The target was the UPF0125 protein F4X98_04180 from Gammaproteobacteria, or possibly one domain of it. Its binding site spanned several strands, the adjoining loops, a short helix and the C-terminal tail. The starting binder was a 68-residue minibinder with four strands and a helix.

Target sequence: MKIELVHTDADGTRTACVDVPVGTTVADAVAVSRFAGKGAAAFAVYGRPVRHDRILEEGDRVELLSELLVDPKDARRMRAVHQGSGKETPMKRGAK

Starting binder: GPNELPQVFYVEFRLPGSPELFEVRGYRDNGRYLIMVTVKGRPFVAFSSELTDELARLVAEEAEKRLQ

Computed backbone of the complex, before any changes:
Amino acid sequence: MKIELVHTDADGTRTACVDVPVGTTVADAVAVSRFAGKGAAAFAVYGRPVRHDRILEEGDRVELLSELLVDPKDARRMRAVHQGSGKETPMKRGAK
Amino acid sequence: GPNELPQVFYVEFRLPGSPELFEVRGYRDNGRYLIMVTVKGRPFVAFSSELTDELARLVAEEAEKRLQ
Repeated sequence: MKIELVHTDADGTRTACVDVPVGTTVADAVAVSRFAGKGAAAFAVYGRPVRHDRILEEGDRVELLSELLVDPKDARRMRAVHQGSGKETPMKRGAK
Repeated sequence: GPNELPQVFYVEFRLPGSPELFEVRGYRDNGRYLIMVTVKGRPFVAFSSELTDELARLVAEEAEKRLQ
């Protein structure tokens, strides 16, 4: 079965296609691709995060997700600064 | 399905001085959140035991740096 893989980082978006047996998982498909050494932090299928053991279906498109490293202490400090200044980023909450 | 993480958080916003729309989604992953920020069609992830509007702002700022 044919699976499309997509990896996006600071340098751009790269794609690959692999032909794998029925019953292949996300992690297995990545491991046999040119992206095997990329150290992806997570995976998504059709824009939704999936576990590494998700069994793939014909024509699935797997996106390899890169990690941002953040410190929650910085978020707390930003809240204190923004509340003290009266400035807050306007946010819209959606259904999904 | 059982292999998808449930979405529990969604906000969209623009950062001051930036024209880009940021979408931040949070997914429950056992004892933590997987946080997915999307900007200009490019997704990035972070992990945290907490997820607030302030953390969403922080991850959006870090994603913006990666676009530079």

The structures and binding outcomes below were all predictions, with no experimental measurements behind them. Every swap was made in the binder, on the running best, and each mutant was compared with that design.

## Mutant 1: R25K

Arg25, on the binder's second strand, only grazed target Lys96. The predicted effect of R25K was inconsequential, and the running best stood. Lysine kept the positive charge and the marginal contact, suggesting that the interface depended little on which base sat here.

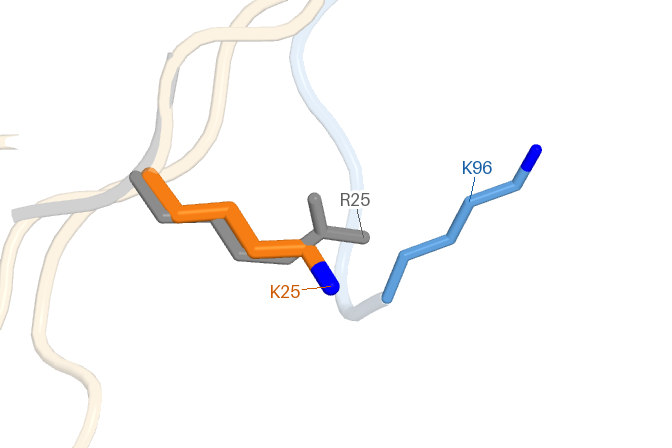
R25K is shown near target Lys96, with the old side chain gray, the new one orange and target residues blue. Here and below, any dashes link polar atoms that lie close in one sampled model; the text counts only contacts that most of the models share.

## Mutant 2: E54K

Glu54, in the binder's helix, rested against target Ala75 and Arg79 and formed a salt bridge with the latter. E54K was expected to bind more strongly and became the running best. Lys54 had no steady partner in this model, so the contacts did not explain the gain.

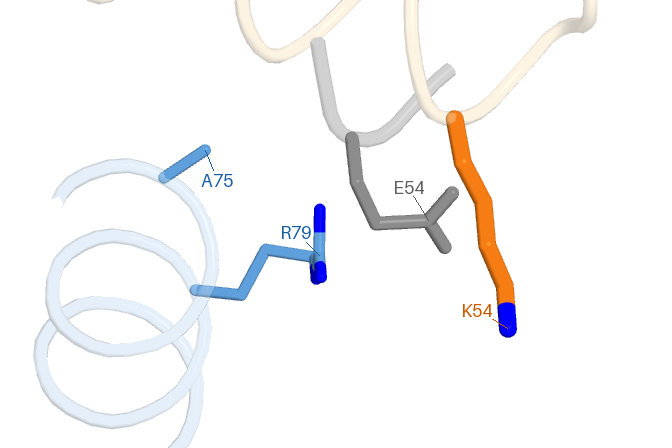
E54K is shown with target Ala75 and Arg79.

## Mutant 3: F13Y

Phe13, on the binder's first strand, lay against target Met91. The affinity of F13Y was estimated to be far below that of the running best. Tyrosine made no lasting contact, while binder Val11 lost target Met91 and binder Glu12 lost its backbone hydrogen bond to target Lys92. The added hydroxyl probably fitted poorly in this nonpolar spot, loosening the target's tail.

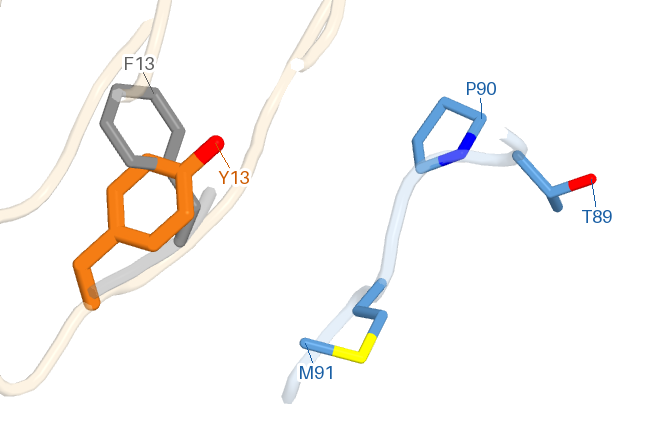
F13Y is shown with target Thr89, Pro90 and Met91.

## Mutant 4: L5F/V11A/R14F/E61G

Leu5, in the binder's N-terminal loop, touched target Pro49 and Arg51 and made backbone hydrogen bonds to Arg48 and Pro49. Binder Val11 touched target Met91, the backbone of loop residue Arg14 bonded to target Thr89, and helix residue Glu61 met target His82.

The combination was predicted to be beneficial, and all four swaps entered the running best. Phe5 gave up the hydrogen bonds but lay across target Pro49, Val50 and Arg51. Ala11 kept its contact, Phe14 added packing against Thr89, and Gly61 had no steady partner. Elsewhere, binder Ala46 reached target Leu68 and binder Glu50 reached target Pro72. Broader aromatic packing may have helped, but this mutant alone could not apportion the credit.

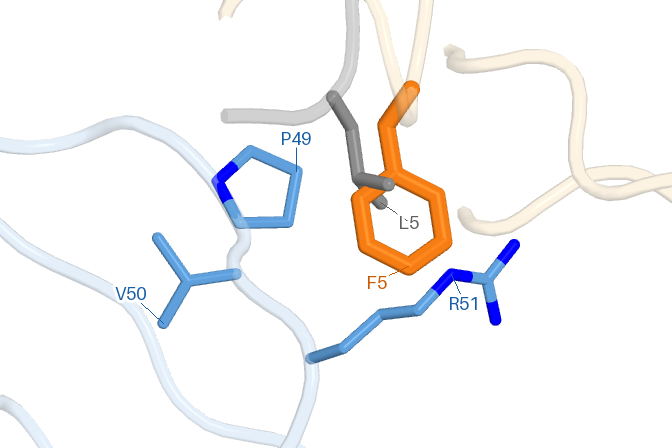
L5F is shown with target Pro49, Val50 and Arg51.

## Mutant 5: F5M

Binder Phe5 covered target Pro49, Val50 and Arg51. F5M was expected to bind more weakly than the running best. Methionine reached the same residues and made a backbone hydrogen bond to Arg48, but the Ala46 and Glu50 packing just gained disappeared. A flexible chain perhaps seated the binder less firmly than a flat ring.

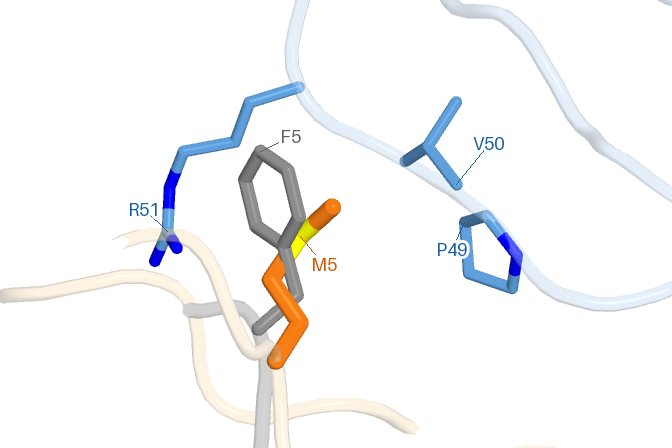
F5M is shown with target Pro49, Val50 and Arg51.

## Mutant 6: R42F

Arg42, on the binder's fourth strand, touched target Thr8 and hydrogen-bonded to the backbone of Asp9 and Ala10. The affinity of R42F was estimated to be close to that of the running best, which was retained. Phenylalanine kept only the Thr8 contact. The lost bonds were apparently dispensable, or offset by new ones from binder Tyr10 and Glu12 to target Lys96.

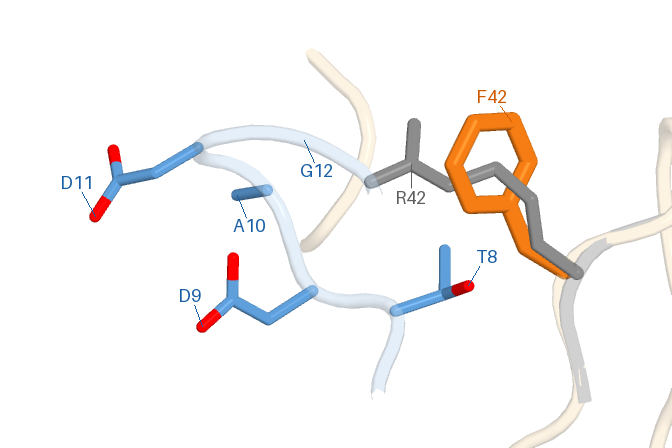
R42F is shown with target Thr8 through Gly12.

## Mutant 7: F9L

Phe9, on the binder's first strand, barely reached target Arg93. The predicted effect of F9L was detrimental. Leucine had no stable target contact, and binder Ala46 lost target Leu68, although binder Tyr10 gained a backbone bond to target Gly94. The ring may have mattered indirectly, by supporting the binder's shape.

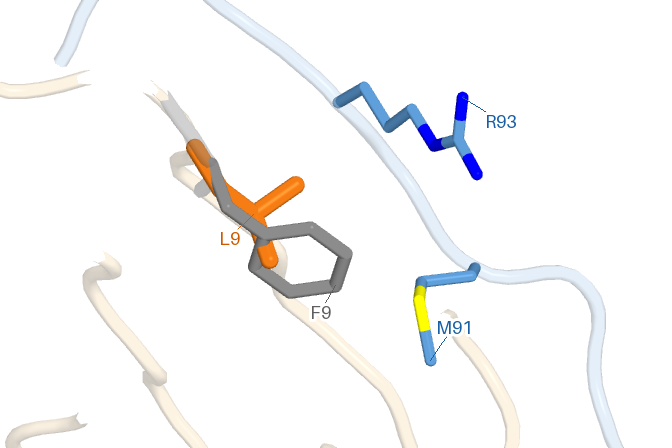
F9L is shown with target Met91 and Arg93.

## Mutant 8: E12D/F14L/K54M/R66H

Binder Glu12 and Phe14 held target Lys92 and Thr89, respectively, through backbone bonds. In the running best's helix, Lys54 now touched target Met78, while Arg66 lay against target Leu68 and bonded to the backbone of Glu67.

Weaker binding was expected for this mutant. The pose shifted, with Asp12 and Leu14 pairing instead with target Val81 and Arg79. Met54 lacked a steady partner, and His66 touched target Ala10 and Leu68 without the hydrogen bond. Losing the original hold on the tail, including Met91, was a plausible cause, though no single swap could be blamed.

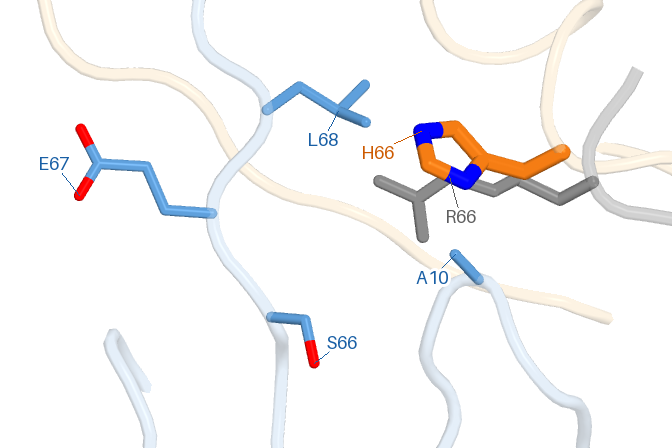
R66H is shown with target Ala10, Ser66, Glu67 and Leu68.

## Mutant 9: V59T

Val59, in the binder's helix, sat against target Val70. The estimated affinity of V59T was about level with the running best, so the swap was not adopted. Threonine kept the contact, probably because its branched shape resembles that of valine.

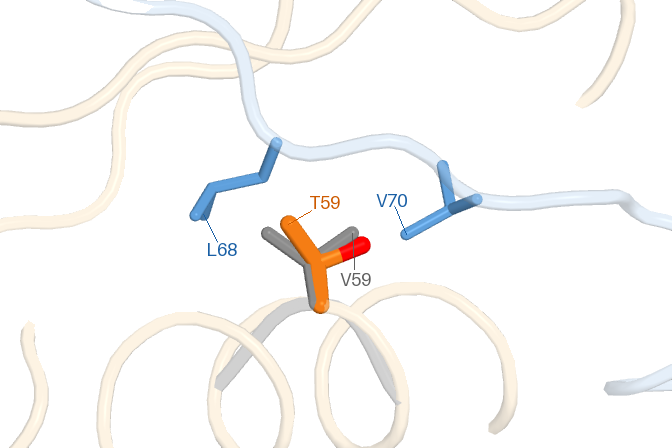
V59T is shown with target Leu68 and Val70.

## Mutant 10: V45Y

Val45, on the binder's fourth strand, touched target Ala42 and Leu65 and paired with the backbone of Ser66 and Leu68. V45Y was predicted to be severely detrimental. Tyrosine kept the pairing and added packing against target Ser66 and Glu67, but binder Met36, Ala46 and Phe47 lost target Pro49, Leu68 and Ala41, respectively. The ring seemed too bulky, prying nearby surfaces apart.

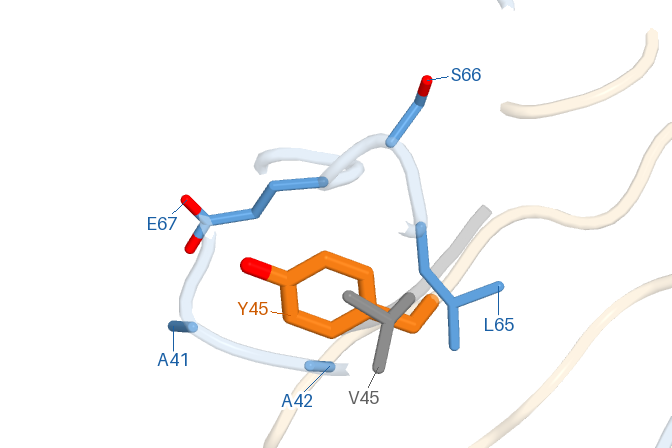
V45Y is shown with target Ala41, Ala42, Leu65, Ser66 and Glu67.

## Mutant 11: D53Y

Asp53, in the binder's helix, touched target Met91 and formed a salt bridge with Arg93. D53Y was expected to bind far more weakly than the running best. Tyrosine turned to target Glu88, and the binder's first strand lost its hold on target Met91 and Lys92. The small acid had probably helped pin the basic tail in place.

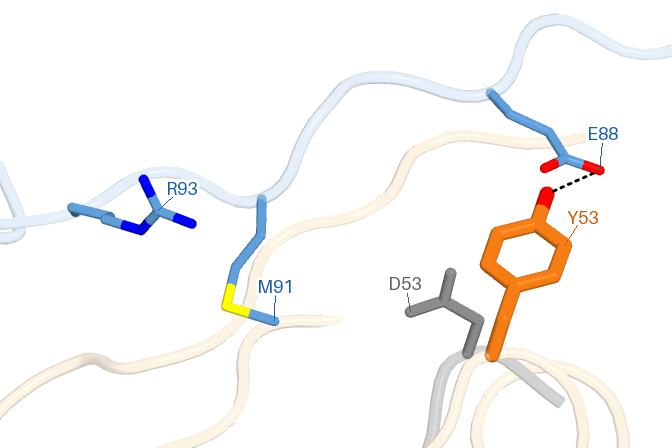
D53Y is shown with target Glu88, Met91 and Arg93.

## Mutant 12: R42H/V45F/S49F/D53R

Binder Arg42 engaged target Thr8 through Ala10, Val45 paired with target Ser66 and Leu68, loop residue Ser49 brushed target Pro72, and Asp53 bridged to target Arg93. The mutant's estimated affinity was much lower than that of the running best. In a shifted pose, His42 scarcely met Thr8, Phe45 spread onto target Ala41 and Glu67, and Phe49 and Arg53 had no steady partners. The first strand again released target Met91 and Lys92. Bulk at position 45 and charge reversal at 53 were likely contributors, though neither was isolated.

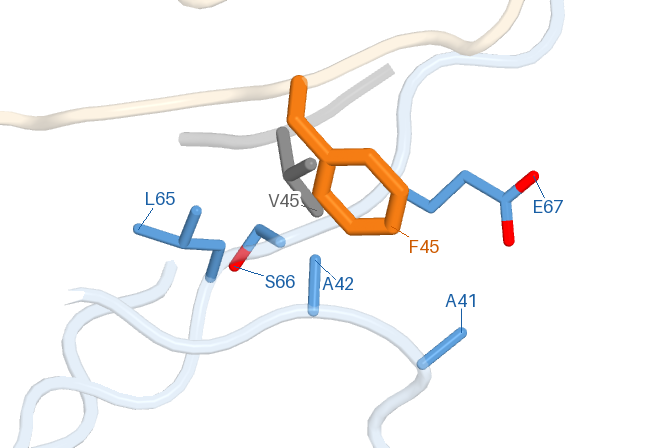
V45F is shown with target Ala41, Ala42, Leu65, Ser66 and Glu67.

## Mutant 13: F5L/D53L/K54D/L58A

Binder Phe5 covered target Pro49 through Arg51, and Asp53 held target Met91 and Arg93. Binder Lys54 touched target Met78, as did helix residue Leu58, which also met target Val70, Asp74 and Ala75. The predicted effect of the four swaps was strongly detrimental. The binder adopted a different pose, with Leu5 and Leu53 disengaged, Asp54 bridging to target Arg48, and both Asp54 and Ala58 against target Pro49. Removing several anchors together probably undid the original arrangement.

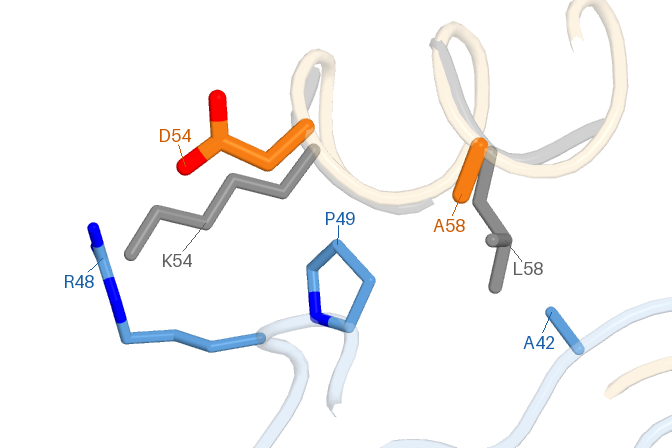
L58A/K54D is shown with target Ala42, Arg48 and Pro49, the old binder being laid onto the new pose.

## Mutant 14: F5Q/Q7A/D53S/E62Q

Binder Phe5 and Asp53 held the target's Pro49 loop and tail, respectively. Loop residue Gln7 grazed target Arg48 and Lys96, and helix residue Glu62 touched target Leu68. Much weaker binding was expected for this mutant. No reliable pose emerged, so new contacts could not be assigned, although losing the ring and the Asp53 charge were reasonable suspects.

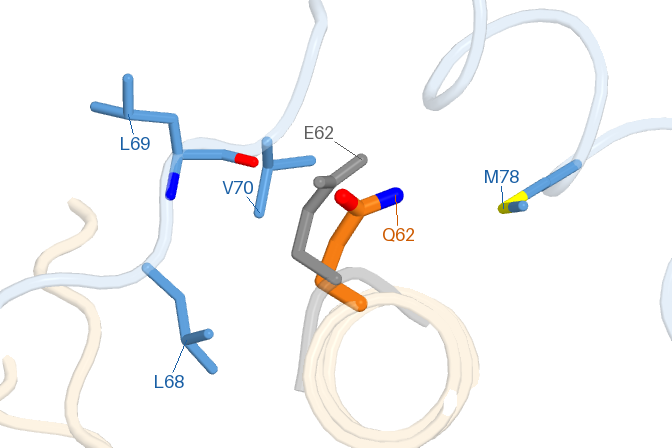
E62Q is shown with target Leu68, Leu69, Val70 and Met78.

## Mutant 15: F5L

This swap returned binder Phe5, which lay over target Pro49, Val50 and Arg51, to the starting leucine. Its affinity was estimated to fall far below that of the running best. Leucine recovered a backbone bond to Pro49 but missed Val50, and binder Met36, Val45 and Ala46 lost target Leu65, Ala42 and Leu68, respectively. This isolated the value of Phe5 in this background, where its ring seemed to help seat the binder's sheet.

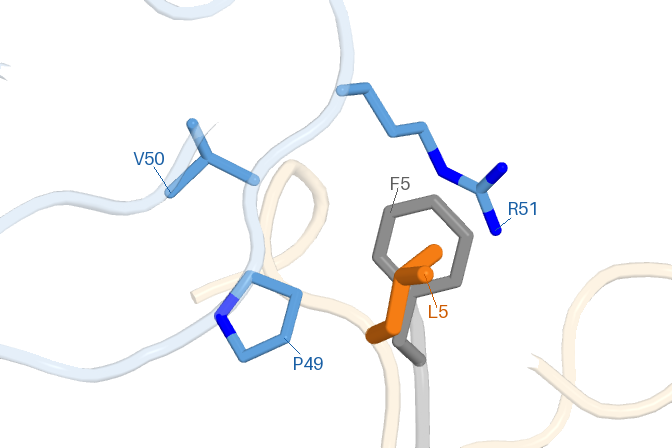
F5L is shown with target Pro49, Val50 and Arg51.

## Mutant 16: F5L/Q7N/R25K/E50M

Binder Phe5 covered the target's Pro49 loop, Gln7 brushed target Arg48 and Lys96, and Arg25 also grazed Lys96. Binder loop residue Glu50 touched target Pro72 and formed a salt bridge with Arg76. The combination was predicted to be highly detrimental, and its placement was too uncertain to interpret. F5L could have accounted for much of the loss, whereas R25K alone had been neutral.

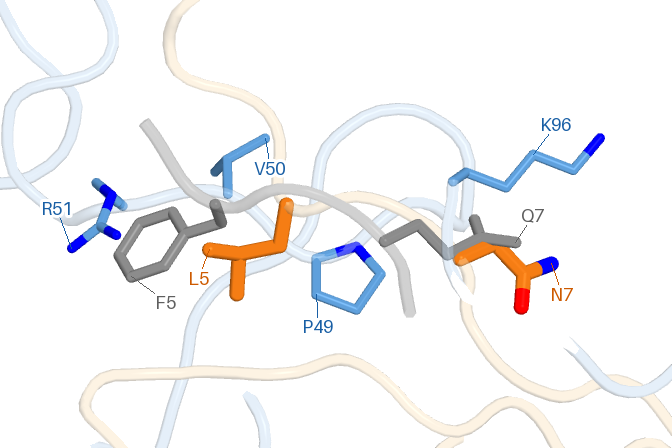
F5L/Q7N is shown with target Pro49, Val50, Arg51 and Lys96.

## Mutant 17: R66E

Binder Arg66 lay against target Leu68 and hydrogen-bonded to the backbone of Glu67. R66E was expected to bind far more weakly than the running best. Glutamate kept the Leu68 contact but lost the bond, and binder Ala46 and Glu50 lost their packing. A carboxylate cannot donate a hydrogen bond to a backbone carbonyl, and it may also have been repelled by target Glu67.

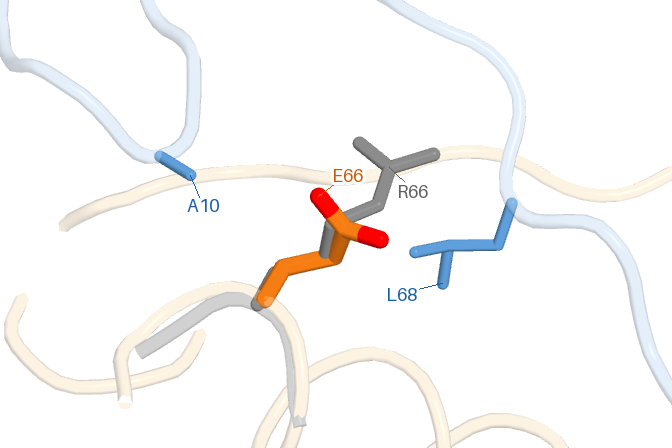
R66E is shown with target Ala10 and Leu68, the old binder being laid onto the new pose.

## The resulting design

The best design overall was mutant 4, carrying L5F/V11A/R14F/E54K/E61G. It was predicted to bind far better than the starting binder, with a confidently modelled interface.

Final binder: GPNEFPQVFYAEFFLPGSPELFEVRGYRDNGRYLIMVTVKGRPFVAFSSELTDKLARLVAGEAEKRLQ

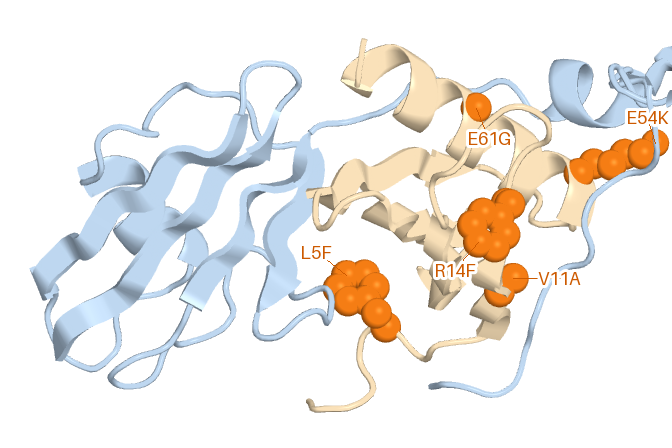
The final complex is shown with the target pale blue, the binder pale orange and side chains differing from the start as orange spheres.

The predictions favored a binder with phenylalanine at position 5, covering target Pro49 through Arg51, and a compact valine at 45, paired with the target's backbone at Ser66 and Leu68. For the target's tail, they favored Phe13 against Met91 and the acidic Asp53 opposite Arg93. They also preferred the hydrogen-bond donor Arg66 near target Glu67, and Phe9 despite its slight contact. Lysine outperformed glutamate at 54 for unclear reasons, while positions 25, 42 and 59 tolerated the swaps tried singly.

The changes to avoid were leucine or methionine at 5, leucine at 9, a hydroxyl on the ring at 13, a bulky aromatic at 45, loss of the acid at 53 and an acid at 66. Added contacts at a swapped residue did not ensure better predicted binding when neighboring contacts gave way.